# Reading the mutations of a minibinder against a CarD family regulator

A protein surface that mixes oily side chains with charged ones poses a chemical problem: a binder must cover the oily patches without burying polar groups that have no partner. Here that surface belongs to a CarD family transcriptional regulator from Myxococcota, and the binder has 66 residues.

Target sequence: MLRVLGKDMTLMVPMSNADSVGLRNLITNEQVEEVYEVLRKRGEKISTATWNRRHREYMDKIRTGSLAKIATVLRDLYLLRGDKDLSYGERNMLETARALLIQELALVKEKTEDEVEKEIEAMFT

Starting binder: DRERLVLQLEFSEGTVFNLAVPADLSEEELEEAVLKFVKRLYGGEFDSEEEIEEFANKNVRVRIIN

Modelled complex:
């Protein structure tokens, strides 16, 4: 048993999957395509709420751990970036959503994070 | 090029994230990577680093996925 963060956090070494109830595996290739379809979708209404409300809504989606919902956040911010310079808060949120997507997509697709990042950026140029 | 391993982070409410890290990280570096990830998601909810660390210690379990 490894301690993490210098506290009582437990790092579990790989063991029987019988104890994996409630744990999410990596997404499937079909779910990868769903994420890319979300990223390609255009024409959806983007919220005009204040940053404080949009920040809460985006963080709620990210905290679900759903890559499809995280992809909606990333798409919204990439499209907004095409219309104006993003604020610090918007840029930080974009980077958060992007990092989460790229990390898991790279694992599933067996590509580097740079390759996945380039694929996604190309969708919004 | 460094080999990677995957940390699966389970939050107490049941949400799970996967975090890829270099496989050769020390225990301290693994802790830092996990804390950095938690700060990215929850850093705005707390007034200090100490509160964020306490939150992570109480609410996050970490597993290595092979």
């Amino acid at each position: 048993m490894l301690r993490v963060l210098g506290k009582d956090m437990t790092l579990m070494v790989p063991m029987s999957n019988a104890d994996s109830v409630g744990l999410r595996n990596l997404i499937t290739n079909e779910q990868v395509e769903e994420v890319y379809e979300v990223l390609r979708k255009r024409g959806e209404k983007i919220s005009t709420a204040t940053w404080n409300r949009r920040h809460r809504e985006y963080m709620d989606k990210i905290r679900t751990g759903s890559l499809a919902k995280i992809a909606t956040v990333l798409r919204d911010l990439y499209l907004l970036r095409g219309d104006k310079d993003l604020s610090y808060g918007e840029r930080n949120m974009l980077e958060t959503a992007r990092a989460l997507l790229i990390q898991e997509l790279a694992l599933v697709k067996e590509k580097t994070e740079d390759e996945v990042e380039k694929e996604i950026e190309a969708m919004f140029t | 090029d460094r080999e990677r391993l995957v940390l699966q982070l389970e939050f107490s409410e049941g949400t799970v994230f996967n975090l890829a890290v270099p496989a050769d990280l020390s225990e301290e570096e693994l802790e830092e990577a996990v804390l950095k990830f938690v700060k990215r998601l929850y850093g705005g909810e707390f007034d200090s680093e100490e509160e964020i660390e306490e939150f992570a210690n109480k609410n996050v379990r970490v597993r290595i996925i092979n």

Nothing here is measured; all structures and binding effects are computational predictions. Each design is made from and compared with the template, the best binder so far.

## V to I at position 62, I to V at position 64

Problem: In the binder's third strand, V62 makes backbone hydrogen bonds with target T10 and M12 and rests on L11. Binder I64 pairs with target M12 and touches P14. Classify the predicted effect of these mutations on binding as increased, decreased, or unchanged.

Solution: Essentially unchanged, so the template stays. The backbone bonds disappear, while I62 meets target M9 and V64 meets target M12. This pairing may be dispensable.

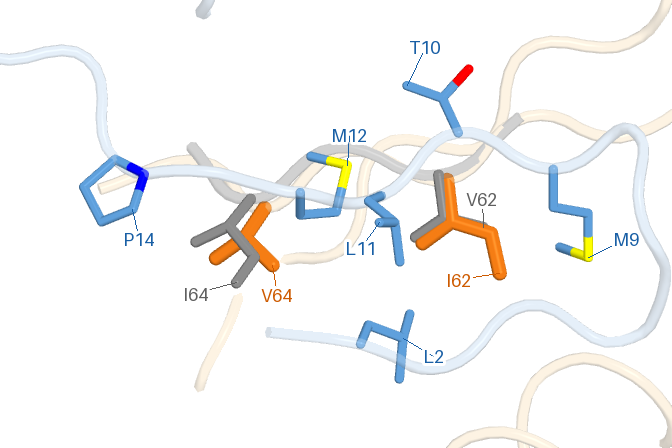
Positions 62 (V to I) and 64 (I to V) near target M9, L11 and M12, with old side chains gray, new ones orange and target residues blue. Each close-up shows one of several predicted models, with close polar atoms joined by dashes; the discussion ignores those that don't recur across predictions.

## V to G at position 60

Problem: Binder V60, in the same strand, only grazes target M9. Would you call glycine here a predicted gain or loss?

Solution: Seemingly neither, and the template stands. G60 brushes target T10, and binder R63 leaves target M12. The valine probably contributes little.

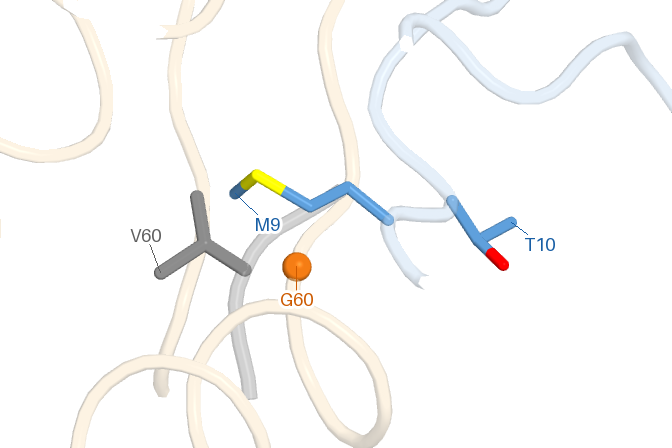
V to G at position 60, with target M9 and T10.

## F to L at position 17, E to V at position 31

Problem: Binder F17, in the second strand, lies against target I62, R63, G65 and L100. Binder E31, in the first helix, touches target V4 and L5 and hydrogen-bonds to the L5 backbone. Classify the design's predicted effect as affinity-enhancing, affinity-reducing, or neutral.

Solution: Affinity-reducing in the model, so both are dropped. No reliable placement emerges. Leucine may cover less than the ring does, and valine has no polar tip, but either could be responsible.

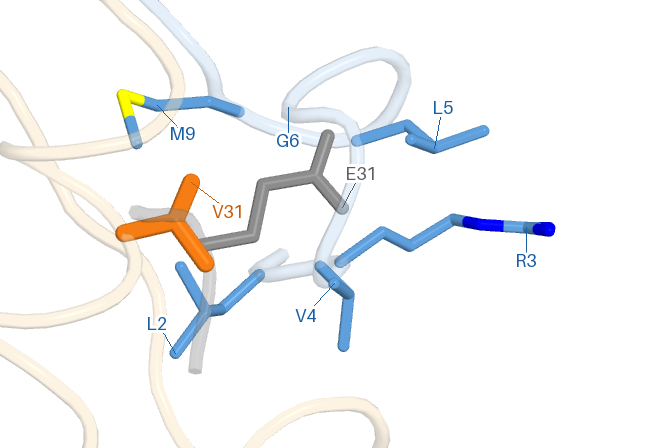
E to V at position 31, with target V4, L5 and G6.

## E to D at position 27, I to R at position 64

Problem: Binder E27, in the first helix, skims target L2 and R3. Binder I64 still pairs with target M12 and touches P14. Is this design predicted to strengthen or weaken binding?

Solution: Predicted to strengthen it; this becomes the template. The binder shifts, D27 has no steady partner, and R64 only grazes target M15 and L23. Other contacts vanish, including binder F17 with target L100, so the contacts do not explain the gain.

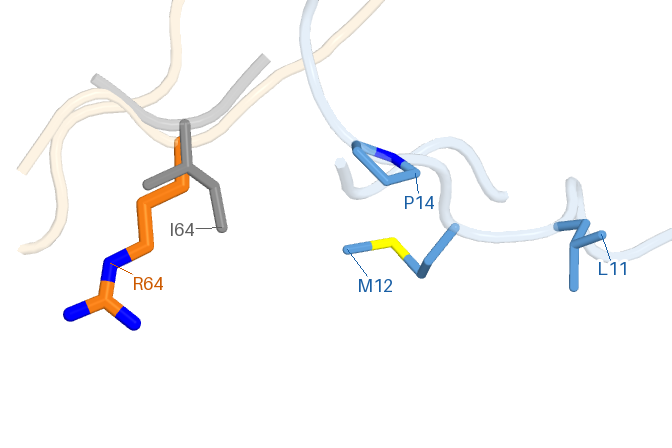
I to R at position 64, with target L11, M12 and P14.

## T to G at position 15, N to R at position 57

Problem: Binder T15, in the second strand, lightly touches target R63, T64 and G65. Binder N57, in the second helix, rests on target L5 and hydrogen-bonds to its backbone. Does predicted binding increase, decrease, or hold?

Solution: It increases greatly, and both mutations are kept. The binder shifts again. G15 keeps the same light contacts, R57 lies against target D8, and binder L35 reaches target M9, while binder N18 leaves target L26. Glycine may allow a closer approach, and arginine may suit the acidic neighbor; their shares cannot be separated.

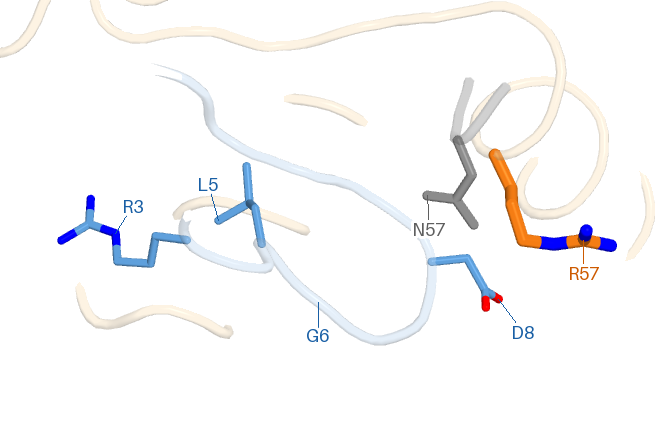
N to R at position 57, with target L5, G6 and D8.

## A to P at position 20

Problem: Binder A20, in the second strand, is just within reach of target Q103 and L107. In your view, is proline a predicted gain or loss?

Solution: Seemingly a gain, giving a new template. P20 settles against target Q103, although binder N18 loses its backbone hydrogen bond to that residue. The ring may add contact surface and stiffen the backbone.

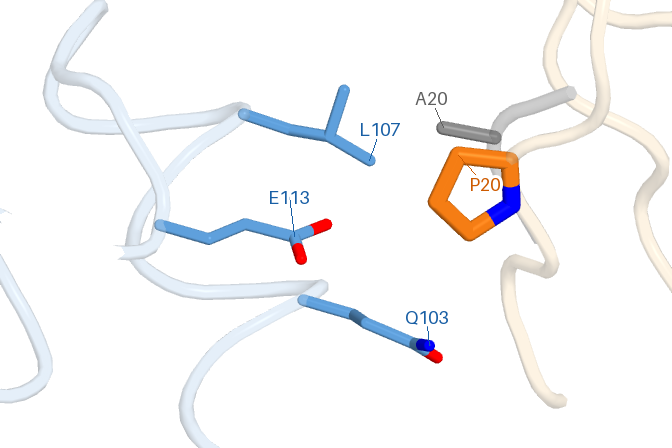
A to P at position 20, with target Q103 and L107.

## G to D at position 44

Problem: Binder G44, in the first helix, has no lasting target contact. Classify this mutation as predicted to enhance affinity, reduce it, or be neutral.

Solution: Neutral in the prediction, so it is not kept. D44 hydrogen-bonds to target H55 and forms a salt bridge with target R63. Such bonds may only repay the cost of displacing water.

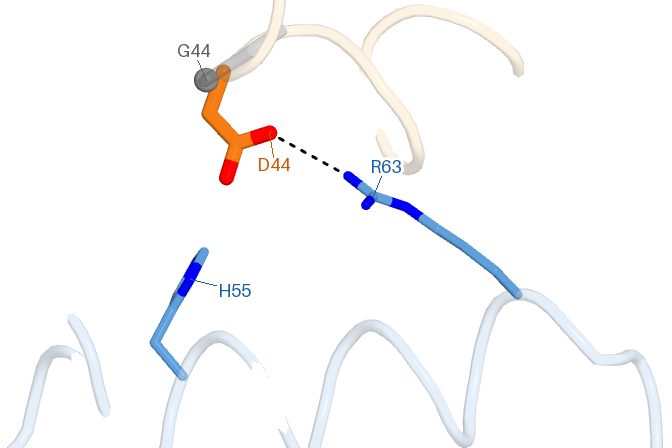
G to D at position 44, with target H55 and R63.

## E to V at position 31, F to R at position 37

Problem: In the binder's first helix, E31 touches target L5 and bonds to its backbone, while F37 covers target L100. Is binding predicted to strengthen or weaken?

Solution: Predicted to weaken; the template stays. V31 touches target V4, and R37 keeps target L100 while bonding to Q103. Binder N18 trades a bond to target N25 for one to E104, and binder R4 loses its salt bridge with target E113. A charge may suit the oily leucine poorly, though V31 appears in both designs that have fallen short.

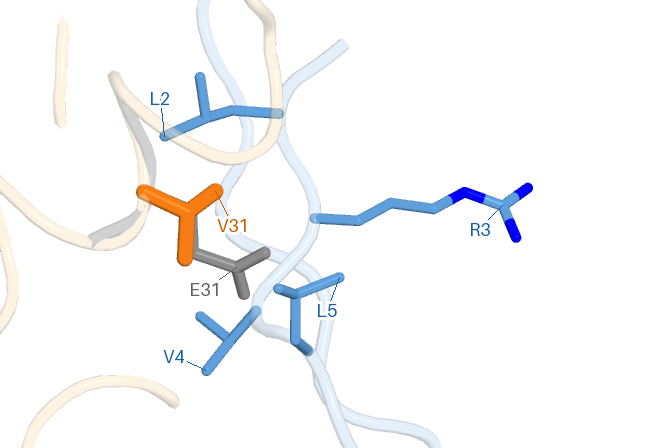
E to V at position 31, with target V4 and L5, the old binder laid onto the new pose.

## F to Y at position 17, R to Q at position 63

Problem: Binder F17 now contacts target R63, G65 and L100. The binder's own R63, in the third strand, skims target L11, M12, V21, G22 and N25. Classify predicted binding as increased, decreased, or unchanged.

Solution: Sharply decreased, and the design is discarded. The model cannot place it with confidence. Position 17 may need phenylalanine's exact shape, but neither replacement there is tested alone.

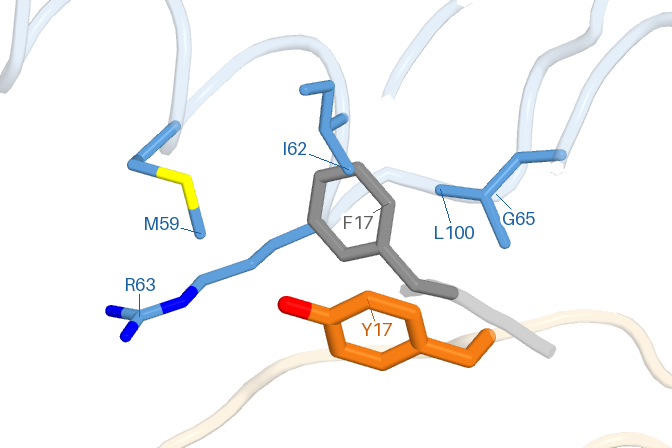
F to Y at position 17, with target I62, R63, G65 and L100.

## E to N at position 13, N to H at position 18

Problem: Binder E13, in a loop, has no steady partner. Binder N18, in the second strand, bonds to the target's N25 backbone and both touches and bonds to target E104. Would you expect a gain or a loss in binding?

Solution: A predicted gain, and both join the template. N13 hydrogen-bonds to the target's R63 backbone. H18 lies against target L26, E104 and L107, bonding to E104 through both backbone and side chain. A polar ring plausibly suits this mixed patch, though N13 may share the credit.

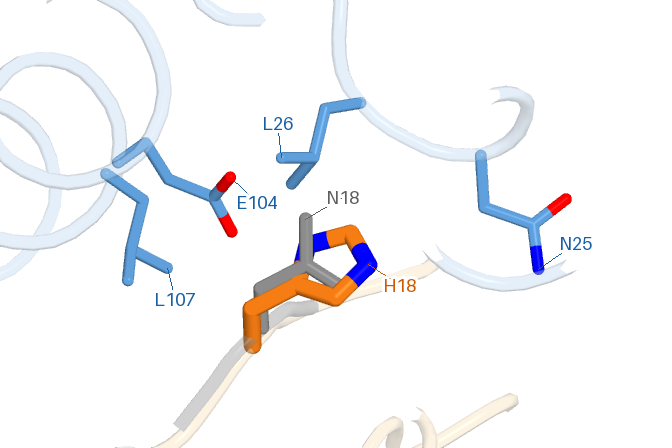
N to H at position 18, with target L26, E104 and L107.

## Y to D at position 42, R to H at position 57

Problem: Binder Y42, in the first helix, leans on target R63, while binder R57 now only brushes target K7. Is the predicted effect affinity-enhancing, affinity-reducing, or neutral?

Solution: Strongly affinity-reducing in the model, so neither is kept. No dependable complex appears. Aspartate's charge may not replace a broad ring against arginine, but H57 could also matter.

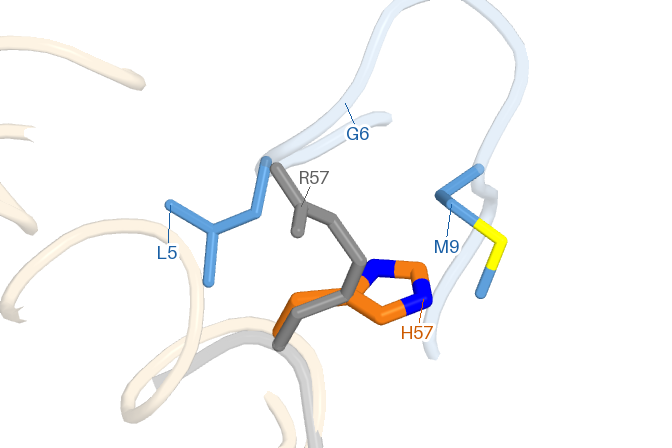
R to H at position 57, with target L5, G6 and M9.

## Q to N at position 8, G to F at position 15

Problem: Binder Q8, in the first strand, grazes target N25, and binder G15 sits near target R63, T64 and G65. Is this pair predicted to strengthen or weaken binding?

Solution: Predicted to weaken it greatly; the template stands. The binder's position becomes uncertain. Phenylalanine may crowd a spot where glycine fits, although the shorter N8 is not ruled out.

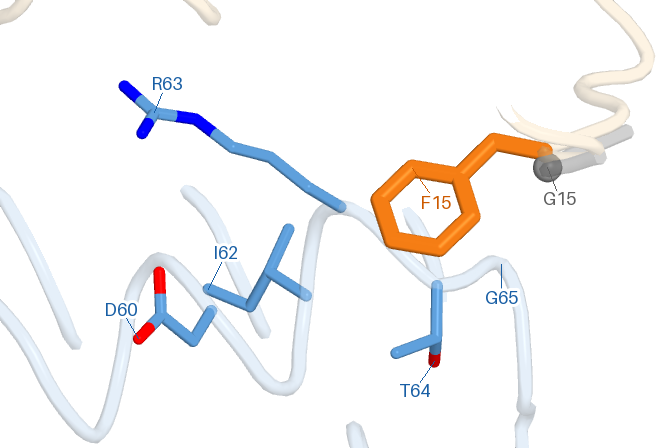
G to F at position 15, with target R63, T64 and G65, the variant laid onto the earlier design's pose.

## E to L at position 31, L to F at position 35

Problem: Binder E31 and L35, a helical turn apart, both touch target L5, and E31 bonds to the target's G6 backbone. Classify the predicted change in binding as an increase, a decrease, or none.

Solution: Practically none, so the template stays. L31 spreads over target L5, G6, K7 and M9, and F35 meets target K7 and M9. Added packing may offset the lost hydrogen bond.

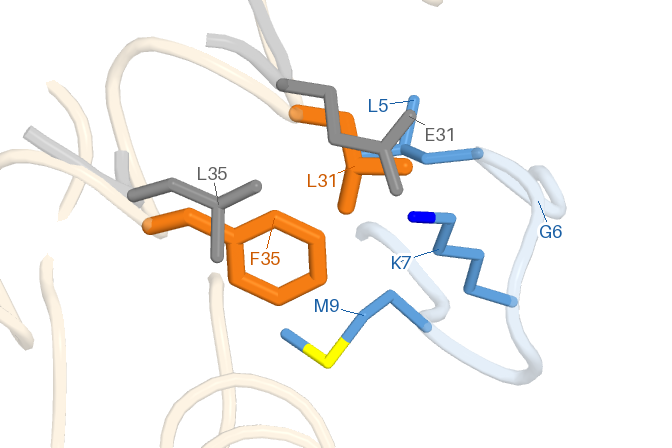
Positions 31 (E to L) and 35 (L to F), with target L5, G6, K7 and M9.

## E to F at position 45, I to V at position 65

Problem: Binder E45, in the first helix, lies along target R63 and forms a salt bridge with it. Binder I65, in the tail, touches target G22. Would you judge this a predicted gain or loss?

Solution: Seemingly a loss, and it is set aside. The binder shifts. F45 touches target R63 without the charge pairing, and V65 only skims target V21 and L23. Either change could account for the result.

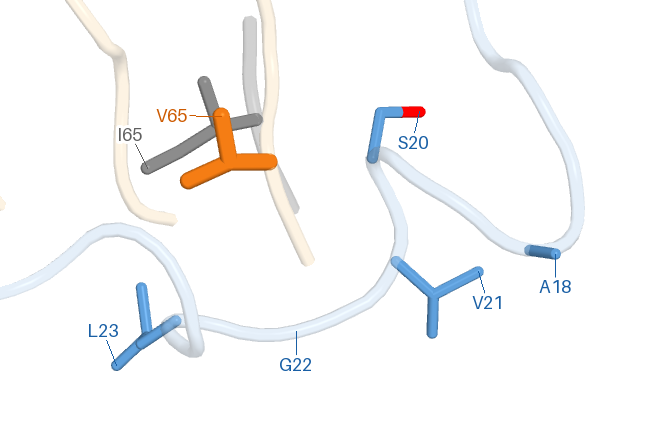
I to V at position 65, with target V21, G22 and L23.

## E to D at position 31, R to H at position 61

Problem: Binder E31 holds target L5 and the G6 backbone; binder R61, in the third strand, has no steady contact. Classify the expected effect on affinity as enhancing, reducing, or neutral.

Solution: Predicted to be neutral; the template remains. H61 also finds no partner. D31 touches target L2 and R3 and bonds to the backbone of target R3 and V4, suggesting that this loop offers interchangeable partners.

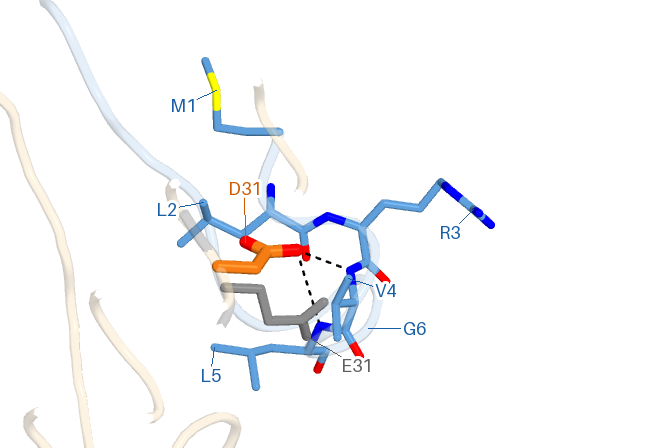
E to D at position 31, with target L2, R3 and V4.

## L to W at position 41, Y to H at position 42

Problem: In the binder's first helix, L41 makes a backbone hydrogen bond to target R63, and Y42 lies against that arginine. Is binding predicted to strengthen or weaken?

Solution: Predicted to weaken greatly, so both are dropped. Each new residue bonds to target R63, but the binder shifts. Binder P20 gains target L107, while binder R4, F17 and H18 lose, respectively, the salt bridge to target E113, contact with target R63 and the backbone bond to target E104. Tryptophan may be too bulky, though H42 could contribute.

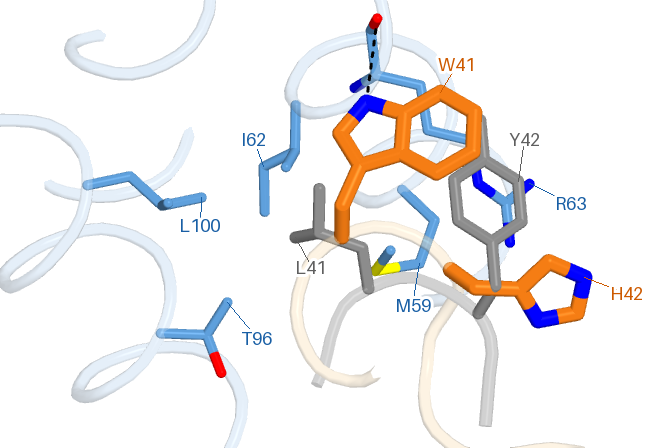
Positions 41 (L to W) and 42 (Y to H), with target M59, R63 and L100.

## L to F at position 41

Problem: Binder L41, with its backbone bond to target R63, now changes alone. Classify predicted binding as increased, decreased, or unchanged.

Solution: Sharply decreased; the template stays. F41 keeps the bond and adds contacts with target I62, T96 and L100, while binder I65 leaves target G22. The contacts alone do not explain so large a loss, but both aromatic replacements are consistent with limited room here.

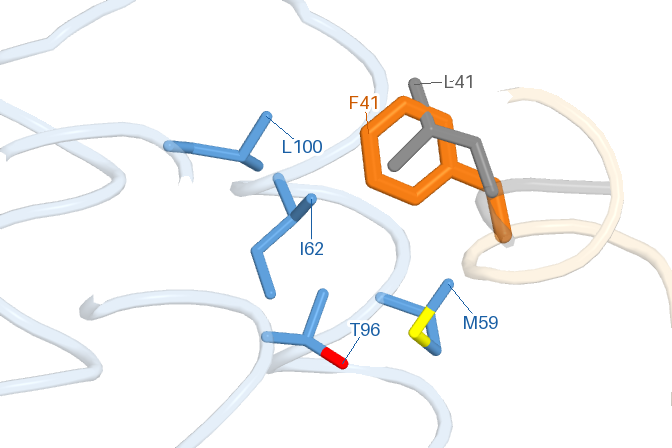
L to F at position 41, with target I62, T96 and L100.

## What the predictions favor

The best design carries N13, G15, H18, P20, D27, R57 and R64. It has a confidently modelled interface and is predicted to bind far better than the start.

Final binder: DRERLVLQLEFSNGGVFHLPVPADLSDEELEEAVLKFVKRLYGGEFDSEEEIEEFARKNVRVRRIN

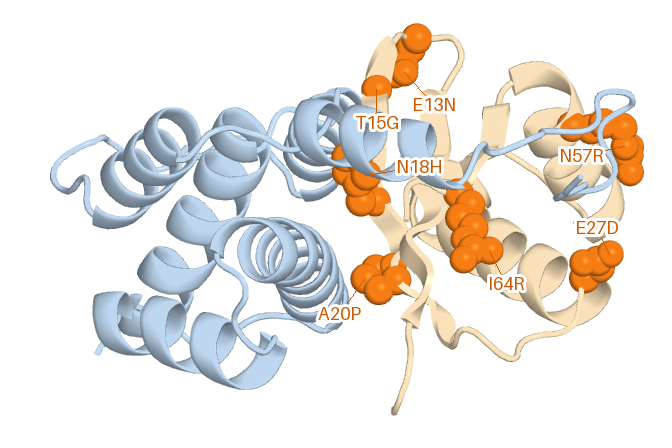
The final complex, with the target pale blue, the binder pale orange and side chains that differ from the start as orange spheres.

Around target R63, the predictions favor a mixed set of binder residues: the rings of F17 and Y42, the acid E45, a polar N13 and leucine at 41. Binder F17 and F37 cover target L100, and binder R40 bonds to target T96. Nearby, they favor glycine at binder position 15, a polar ring at 18 for target E104 and its neighboring leucines, and proline at 20. Binder R4 pairs with target E113, while the oily V6 and I65 meet target L107 and G22.

Binder E31 and L35 meet the target's N-terminal loop, which seems to accept several side chains, though both designs with V31 fare worse. The clearest thing to avoid is an aromatic ring at binder position 41. Bulk at 15 and replacements at 17, 37, 42 and 45 also look unfavorable, but appear only in paired mutations. Throughout, extra contacts alone do not ensure stronger predicted binding.